The target is a heme-degrading domain-containing protein from the Terrabacteria group.

Target sequence: MEQFVIDRAFIDRVTYALSLSAKHNVIGYELFLYGKTLLYYCDINLSIDKASWIERKRNSCIQFENSTLDLNIKNKGDLSEFYDKYGLNTEHYCLTPGSVPIFNEHNHCVGALTITGLTPEDDHRMALKVLGIEGGL

Starting nanobody (VHH), numbered sequentially along the chain: DVQLQASGGGSVQAGGSLRLSCVASQNIDDFKMMGWYRQVPGSQRERVALIGKRLAEYAGSVEGRFTISRDNAKNSIYLQMNNLKPEDSAVYYCRAADDDVYWGQGTQVTVSS

All structures and effects described here come from computational prediction rather than measurement.

Introducing M33A/R95G is predicted to lower binding to the target sharply. In the starting binder, M33 in CDR1 rests against target Q63 and Y86, while R95 in CDR3 hydrogen-bonds to the backbone of target D84 and K85. With both side chains cut away, the model cannot place the binder reliably. Losing packing and polar anchoring together is a plausible cause, though neither edit can be singled out.

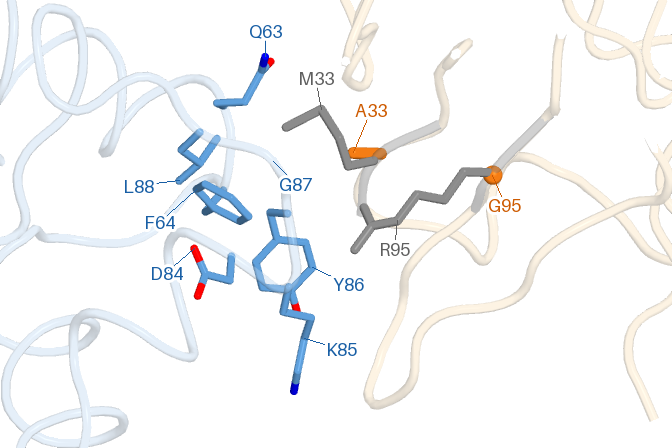
M33A/R95G overlaid on the parent's pose near target Q63, D84, K85 and Y86, with old side chains in gray, new ones in orange and target residues in blue. Here and below, any dashes link polar atoms that lie close in one sampled model; the text counts only contacts that most of the models share.

Against the parent sequence, still the starting one, the R95W variant ties on predicted affinity. The arginine's hydrogen bonds to the backbone of target D84 and K85 disappear, and the tryptophan lies against target Y86. In this background, aromatic packing may make up for the lost bonds. The edit is not kept.

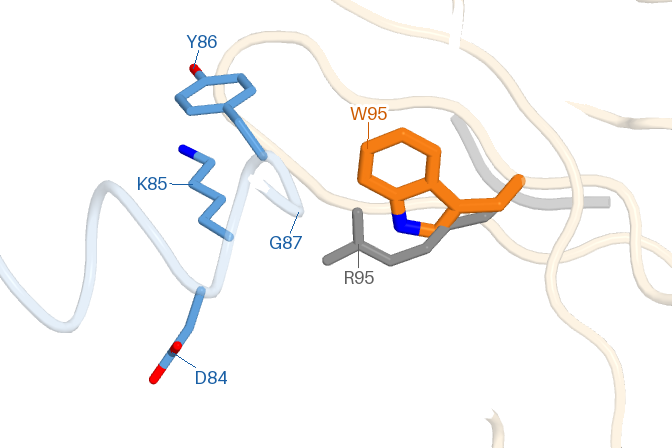
R95W beside target D84, K85, Y86 and G87.

V101I is neutral for binding in the model. This CDR3 residue leans on target K85 as either valine or isoleucine. Both are branched and hydrophobic, and the extra carbon finds no new partner, so the tie is unsurprising. The binder keeps V101.

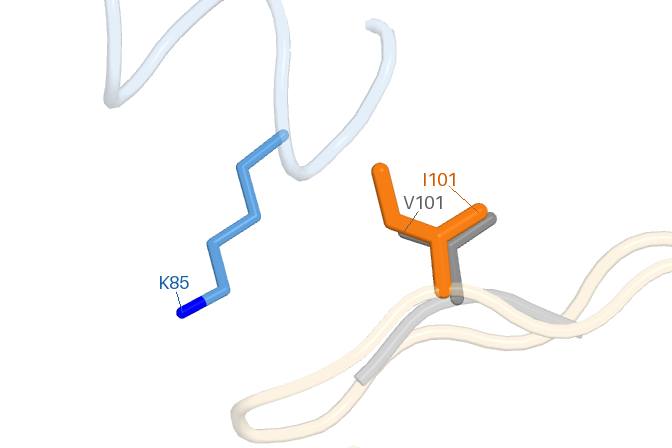
V101I next to target K85.

M33I is predicted, relative to the parent sequence, to be beneficial for binding the target. Isoleucine preserves the methionine's contacts with target Q63 and Y86 and adds target F64. Elsewhere, binder K53 settles against target Q63 and E65, and binder L55 against target Y93, while binder V101 eases away from target K85. A shorter, stiffer hydrophobic side chain may suit this aromatic patch and help CDR2 seat itself. M33I joins the parent sequence.

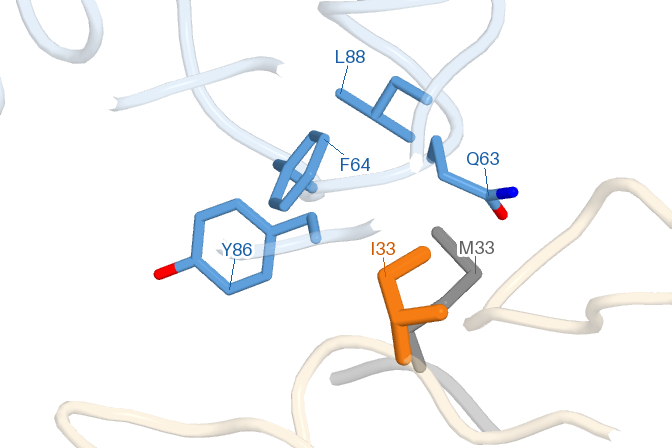
M33I among target Q63, F64, Y86 and L88.

E57F/V101E seems to diminish predicted affinity drastically. In the parent, E57 in CDR2 hydrogen-bonds to target H92 and Y93 and rests on the latter, whereas binder V101 only grazes target K85. The variant has no dependable binding mode. Phenylalanine cannot reproduce the glutamate's hydrogen bonds, which makes it a natural suspect, but the new charge at position 101 could also contribute. Both edits are dropped.

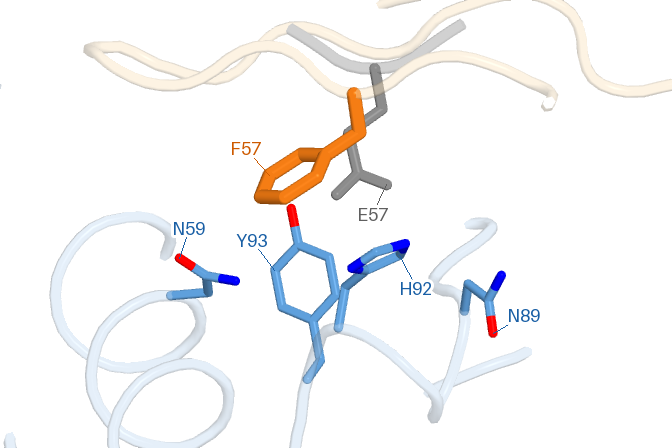
E57F with target N59, N89, H92 and Y93.

Incorporating E57Q alone is expected to reduce affinity severely. Glutamine is about the size of glutamate, but it is neutral and replaces an acceptor oxygen with a donor group. Even this modest change leaves the model unsure where the binder sits. That suggests the interaction with target H92 and Y93 depends on the carboxylate, and binder E57 stays.

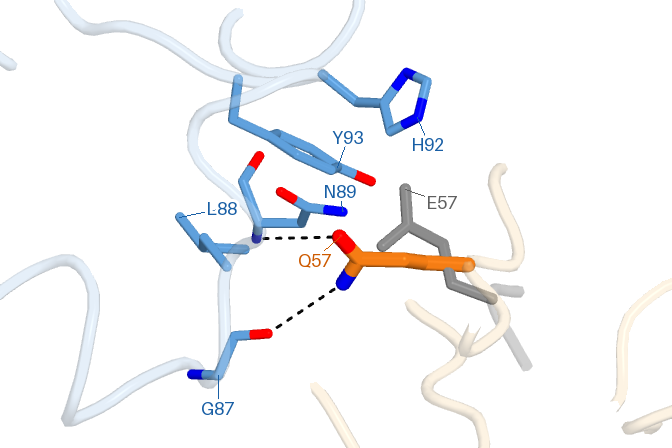
E57Q near target G87, L88, N89, H92 and Y93.

Introducing D98E should leave modelled binding to the target intact. Binder D98, in CDR3, hydrogen-bonds to target Y86 through its own backbone. Glutamate does the same and also reaches target K85, while framework residue R47 gains a bond to the backbone of target L88. These additions bring no clear benefit. A position that works through its main chain may care little about side-chain length, and D98 is retained.

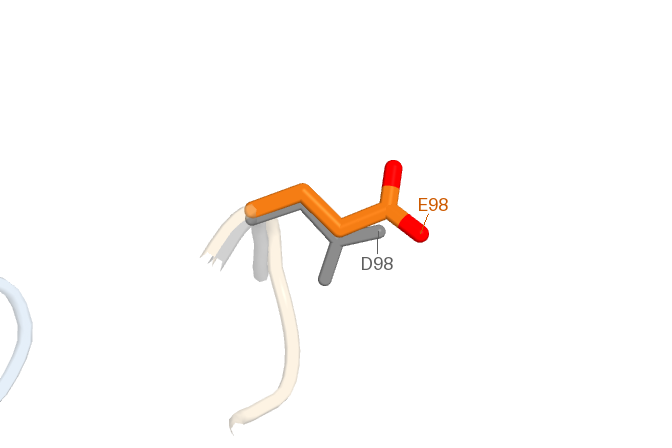
D98E, with no target residue near enough to be drawn.

Against the parent sequence, the D99N variant comes out level on computed affinity. The backbone hydrogen bond from this CDR3 position to target K85 fades to a glancing contact, and binder R54 loses a salt bridge with target E65. Apparently neither interaction, nor the negative charge at position 99, is decisive in this design. The parent sequence is unchanged.

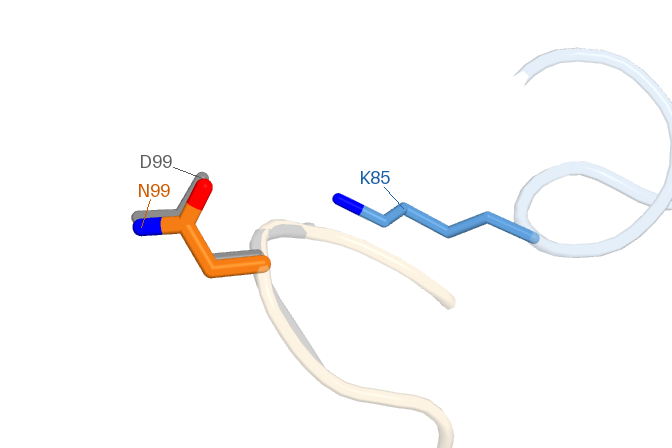
D99N alongside target K85.

A56P is favorable for predicted binding. Neither alanine nor proline at this CDR2 position has a lasting contact with the target, so the effect looks indirect. The backbone of binder K32 gains a hydrogen bond to target Q63, and binder R54 gains one to target N59, although it also approaches the similarly charged target R58. Meanwhile, binder I33 slips off target Q63 and F64, and binder L50 off target L88. Proline restricts backbone rotation and may hold CDR2 in a useful shape, but these mixed contact changes do not settle the reason. The parent sequence now carries M33I/A56P.

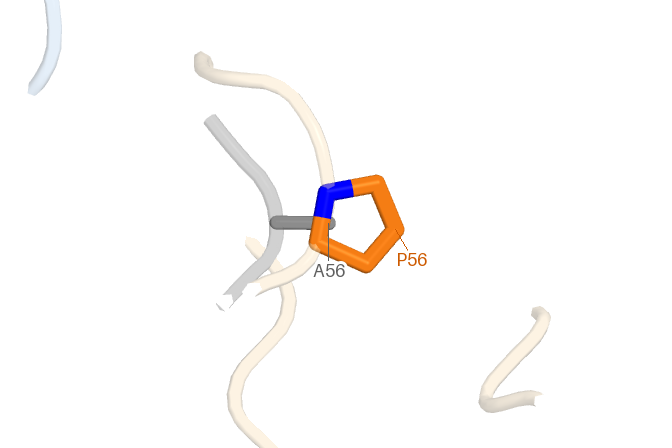
A56P, with no target residue within drawing range.

I33Y/R54Y is likely, by the model's estimate, to be highly detrimental to binding relative to the parent sequence. Before the edits, binder I33 sits against target Y86. Binder R54, in CDR2, lies across target N59, I62, Q63 and Y93, hydrogen-bonding to N59 and Y93. Afterwards, no convincing complex emerges. Tyrosine might crowd position 33, or fail to match the arginine's flexible reach at position 54, and this design cannot distinguish the two. Neither edit is kept.

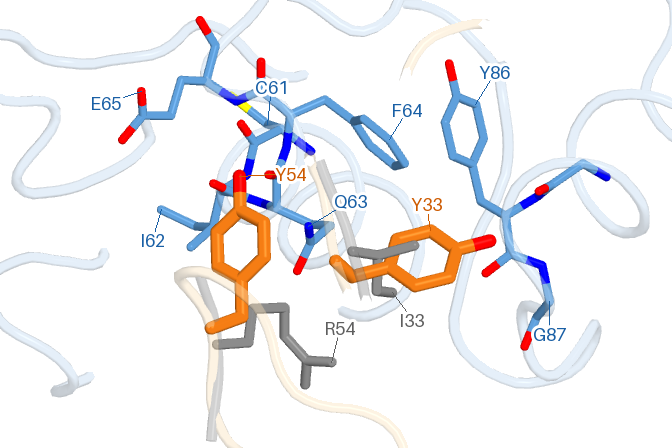
I33Y/R54Y superimposed on the parent's pose, with target I62, Q63, F64, E65 and Y86.

R95W, now made on the M33I/A56P parent, seems to diminish modelled affinity greatly. The local exchange is the same as before: hydrogen bonds to the backbone of target D84 and K85 give way to contact with target Y86. The contacts therefore do not explain why a tie has become a large loss. Perhaps the intervening edits leave the binder more reliant on the arginine, which is retained. An edit that is neutral in one background needs testing again in another.

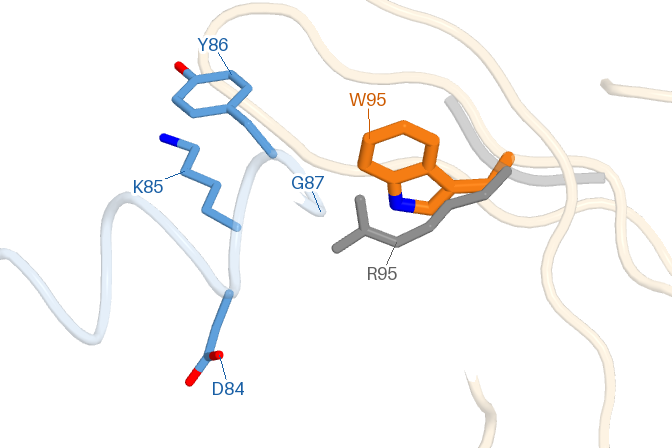
R95W in the M33I/A56P background, by target D84, K85, Y86 and G87.

Incorporating L50D is predicted to reduce affinity steeply. L50, in the binder's CDR2, only brushes target Y86 and G87, and aspartate keeps just a faint contact with G87. Binder E57 gains a hydrogen bond to target H92, but that does not rescue the design. A likely problem is that a short, charged side chain becomes partly shielded from water with no partner to compensate. The edit is discarded.

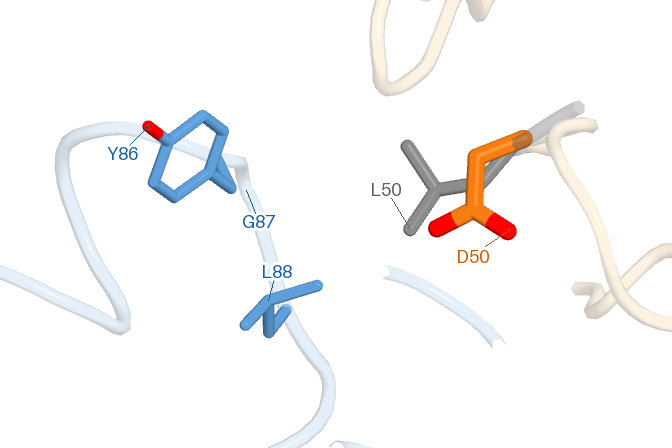
L50D facing target Y86, G87 and L88.

Introducing G52W is expected to lower binding to the target by a wide margin. G52, also in CDR2, makes only slight contact with target Q63, and with tryptophan there the model finds no trustworthy placement. Glycine may be valuable because it takes up so little space, or because it permits backbone angles that other residues resist. It stays in the parent sequence.

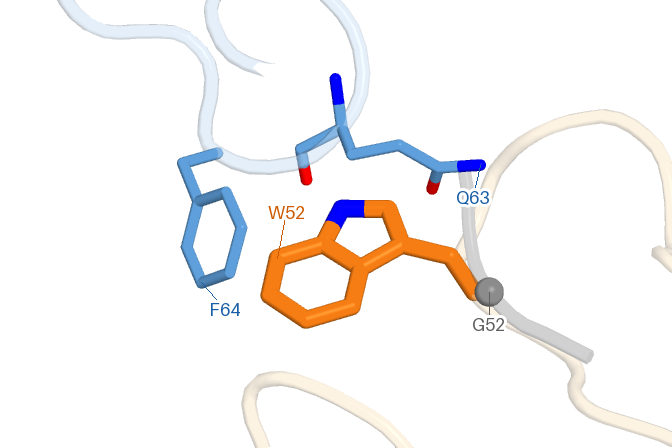
G52W close to target Q63 and F64.

Against the parent sequence, the R54G variant loses heavily on predicted affinity. Removing the arginine side chain erases its hydrogen bonds to target N59 and Y93 and its packing across target N59, I62, Q63 and Y93. Glycine offers only a main-chain hydrogen bond to target Q63. This single edit suggests that the arginine's contacts are worth much more than any repulsion from target R58. Binder R54 is kept.

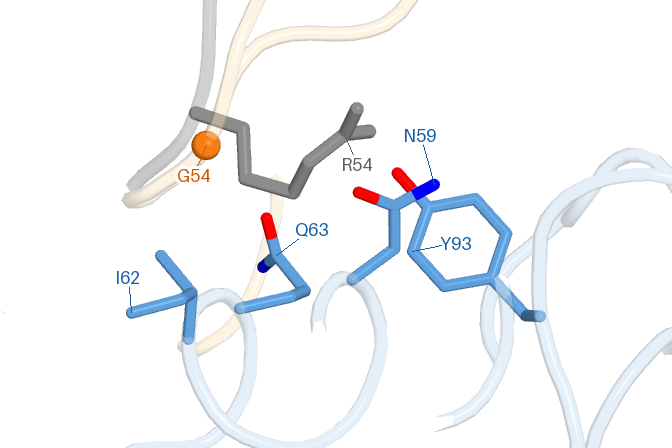
R54G with target N59, I62, Q63 and Y93.

G52K is strongly unfavorable for computed binding. The lysine forms a hydrogen bond to target Y93, and other contacts appear: binder I33 with target L88, binder L50 with target G87, and a salt bridge from binder K53 to target E65. However, binder R54 loses its own bond to target Y93 and its packing against target N59 and Q63. The lysine appears to displace a more valuable neighbour. Together with G52W, this argues against bulk here, and the glycine remains.

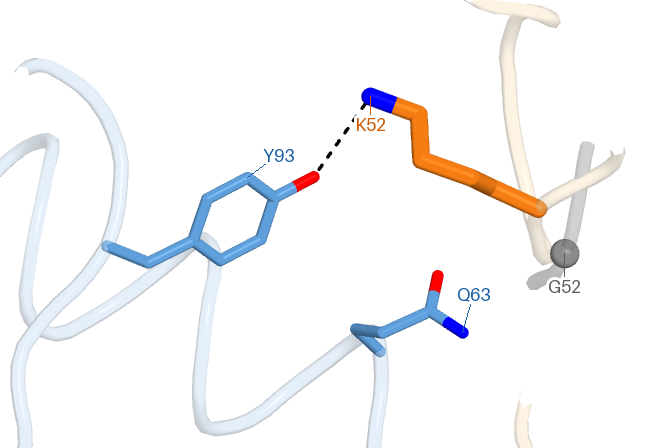
G52K near target Q63 and Y93.

E57D is predicted to be very detrimental to binding the target, relative to the parent sequence. Here, binder E57 both hydrogen-bonds to target Y93 and rests against it. Aspartate, one carbon shorter, bonds to target H92 instead. E57Q keeps the length without the charge, E57D keeps the charge without the length, and both fare badly, so the site probably needs both properties. The edit is not carried forward.

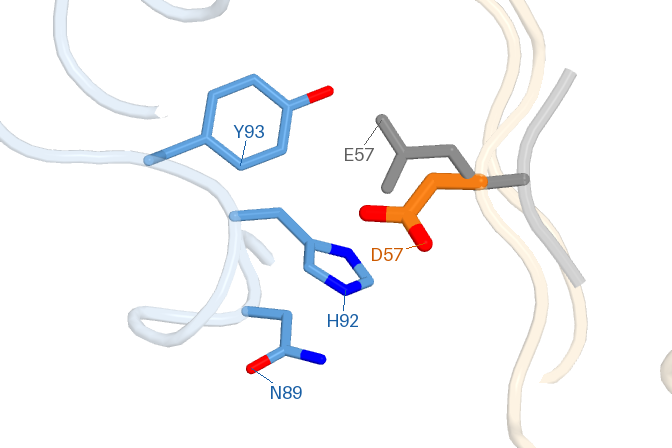
E57D beside target N89, H92 and Y93.

L50Y/A97V seems to enhance affinity in the model. Where leucine only skims the surface, binder Y50 lies against target L88 and hydrogen-bonds to the backbone of target N89, a good use of a long ring tipped with a hydroxyl. In CDR3, V97 keeps the alanine's contact with target Y86 and extends to target K85. Binder I33 also regains target Q63, and binder E57 adds packing and a hydrogen bond with target H92. In exchange, E57 stops leaning on target Y93, and binder D98 loses its backbone bond to target Y86. Both larger side chains plausibly fill spare room, but their contributions cannot be separated. Both enter the parent sequence.

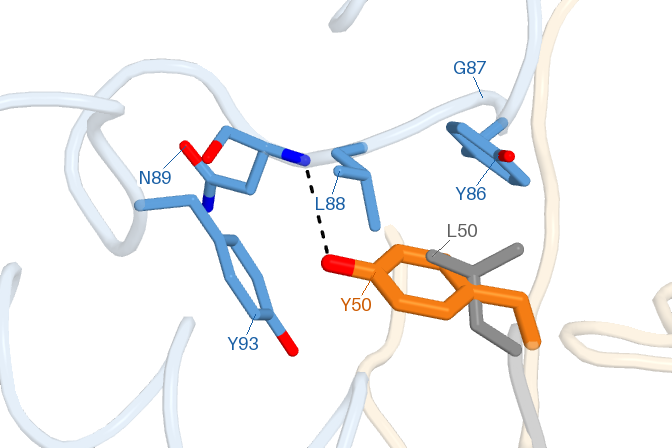
L50Y among target Y86, G87, L88, N89 and Y93.

Incorporating R54S/R95S is expected to reduce affinity dramatically. Serine is probably too short to replace either binder R54, which spans target N59, I62, Q63 and Y93, or binder R95, which reaches the backbone of target D84 and K85. The model no longer settles on a bound arrangement. That agrees with the losses from R54G and the later R95W, though it does not show each serine's share. Both arginines stay.

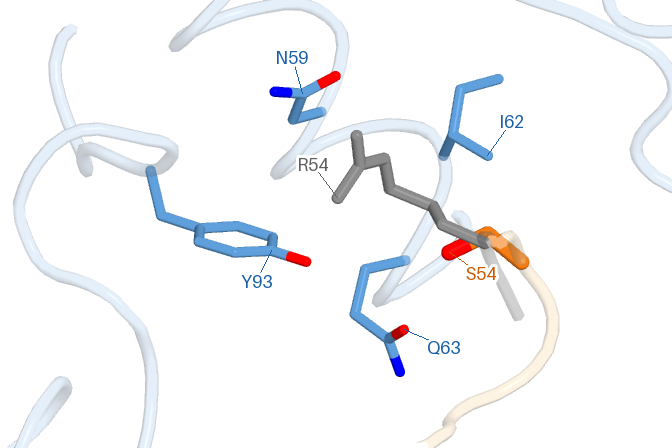
R54S laid onto the parent's pose, with target N59, I62, Q63 and Y93.

The best design overall is M33I/L50Y/A56P/A97V. It is predicted to bind far better than the starting nanobody, and its interface is modelled with confidence.

Final sequence: DVQLQASGGGSVQAGGSLRLSCVASQNIDDFKIMGWYRQVPGSQRERVAYIGKRLPEYAGSVEGRFTISRDNAKNSIYLQMNNLKPEDSAVYYCRAVDDDVYWGQGTQVTVSS

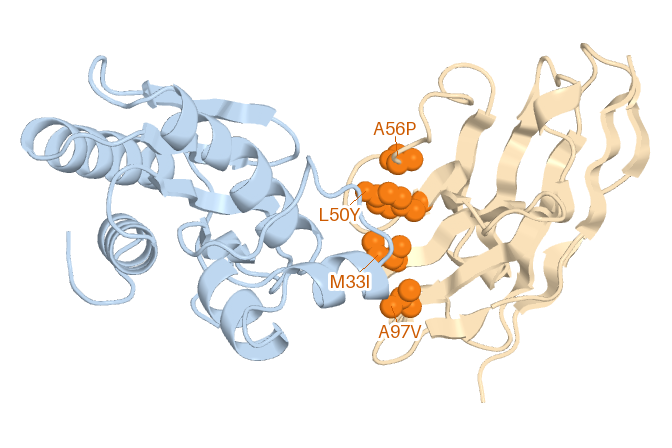
The whole final complex, with the target in pale blue, the binder in pale orange and side chains that differ from the start as orange spheres.

For this target, the predictions favor long polar side chains at the binder's anchor positions. Arginine at 54 lies along the target helix bearing N59, I62 and Q63 and reaches target Y93. Glutamate at 57 supplies the charge and length to engage target H92 and Y93, and arginine at 95 bonds to the backbone of target D84 and K85. In the final model, binder R47 also holds the backbone of target G87 and L88, binder K53 pairs with target E65, and binder K32 covers target F64 and Y86, though no edit tests these positions.

Around those anchors, the predictions favor compact, branched hydrophobic residues near target Y86: isoleucine at binder position 33, and valine at 97 in combination with a tyrosine at 50 that reaches target L88 and N89. They also favor glycine at 52 and proline at 56, probably for the shape of CDR2. Conservative edits at binder positions 98, 99 and 101 make little difference.

The changes they disfavor in the binder are bulk at 52, aspartate at 50, shortening or neutralizing E57, and replacing R54 or R95. Extra contacts are no guarantee of better predicted binding, especially when they come at the expense of an existing anchor.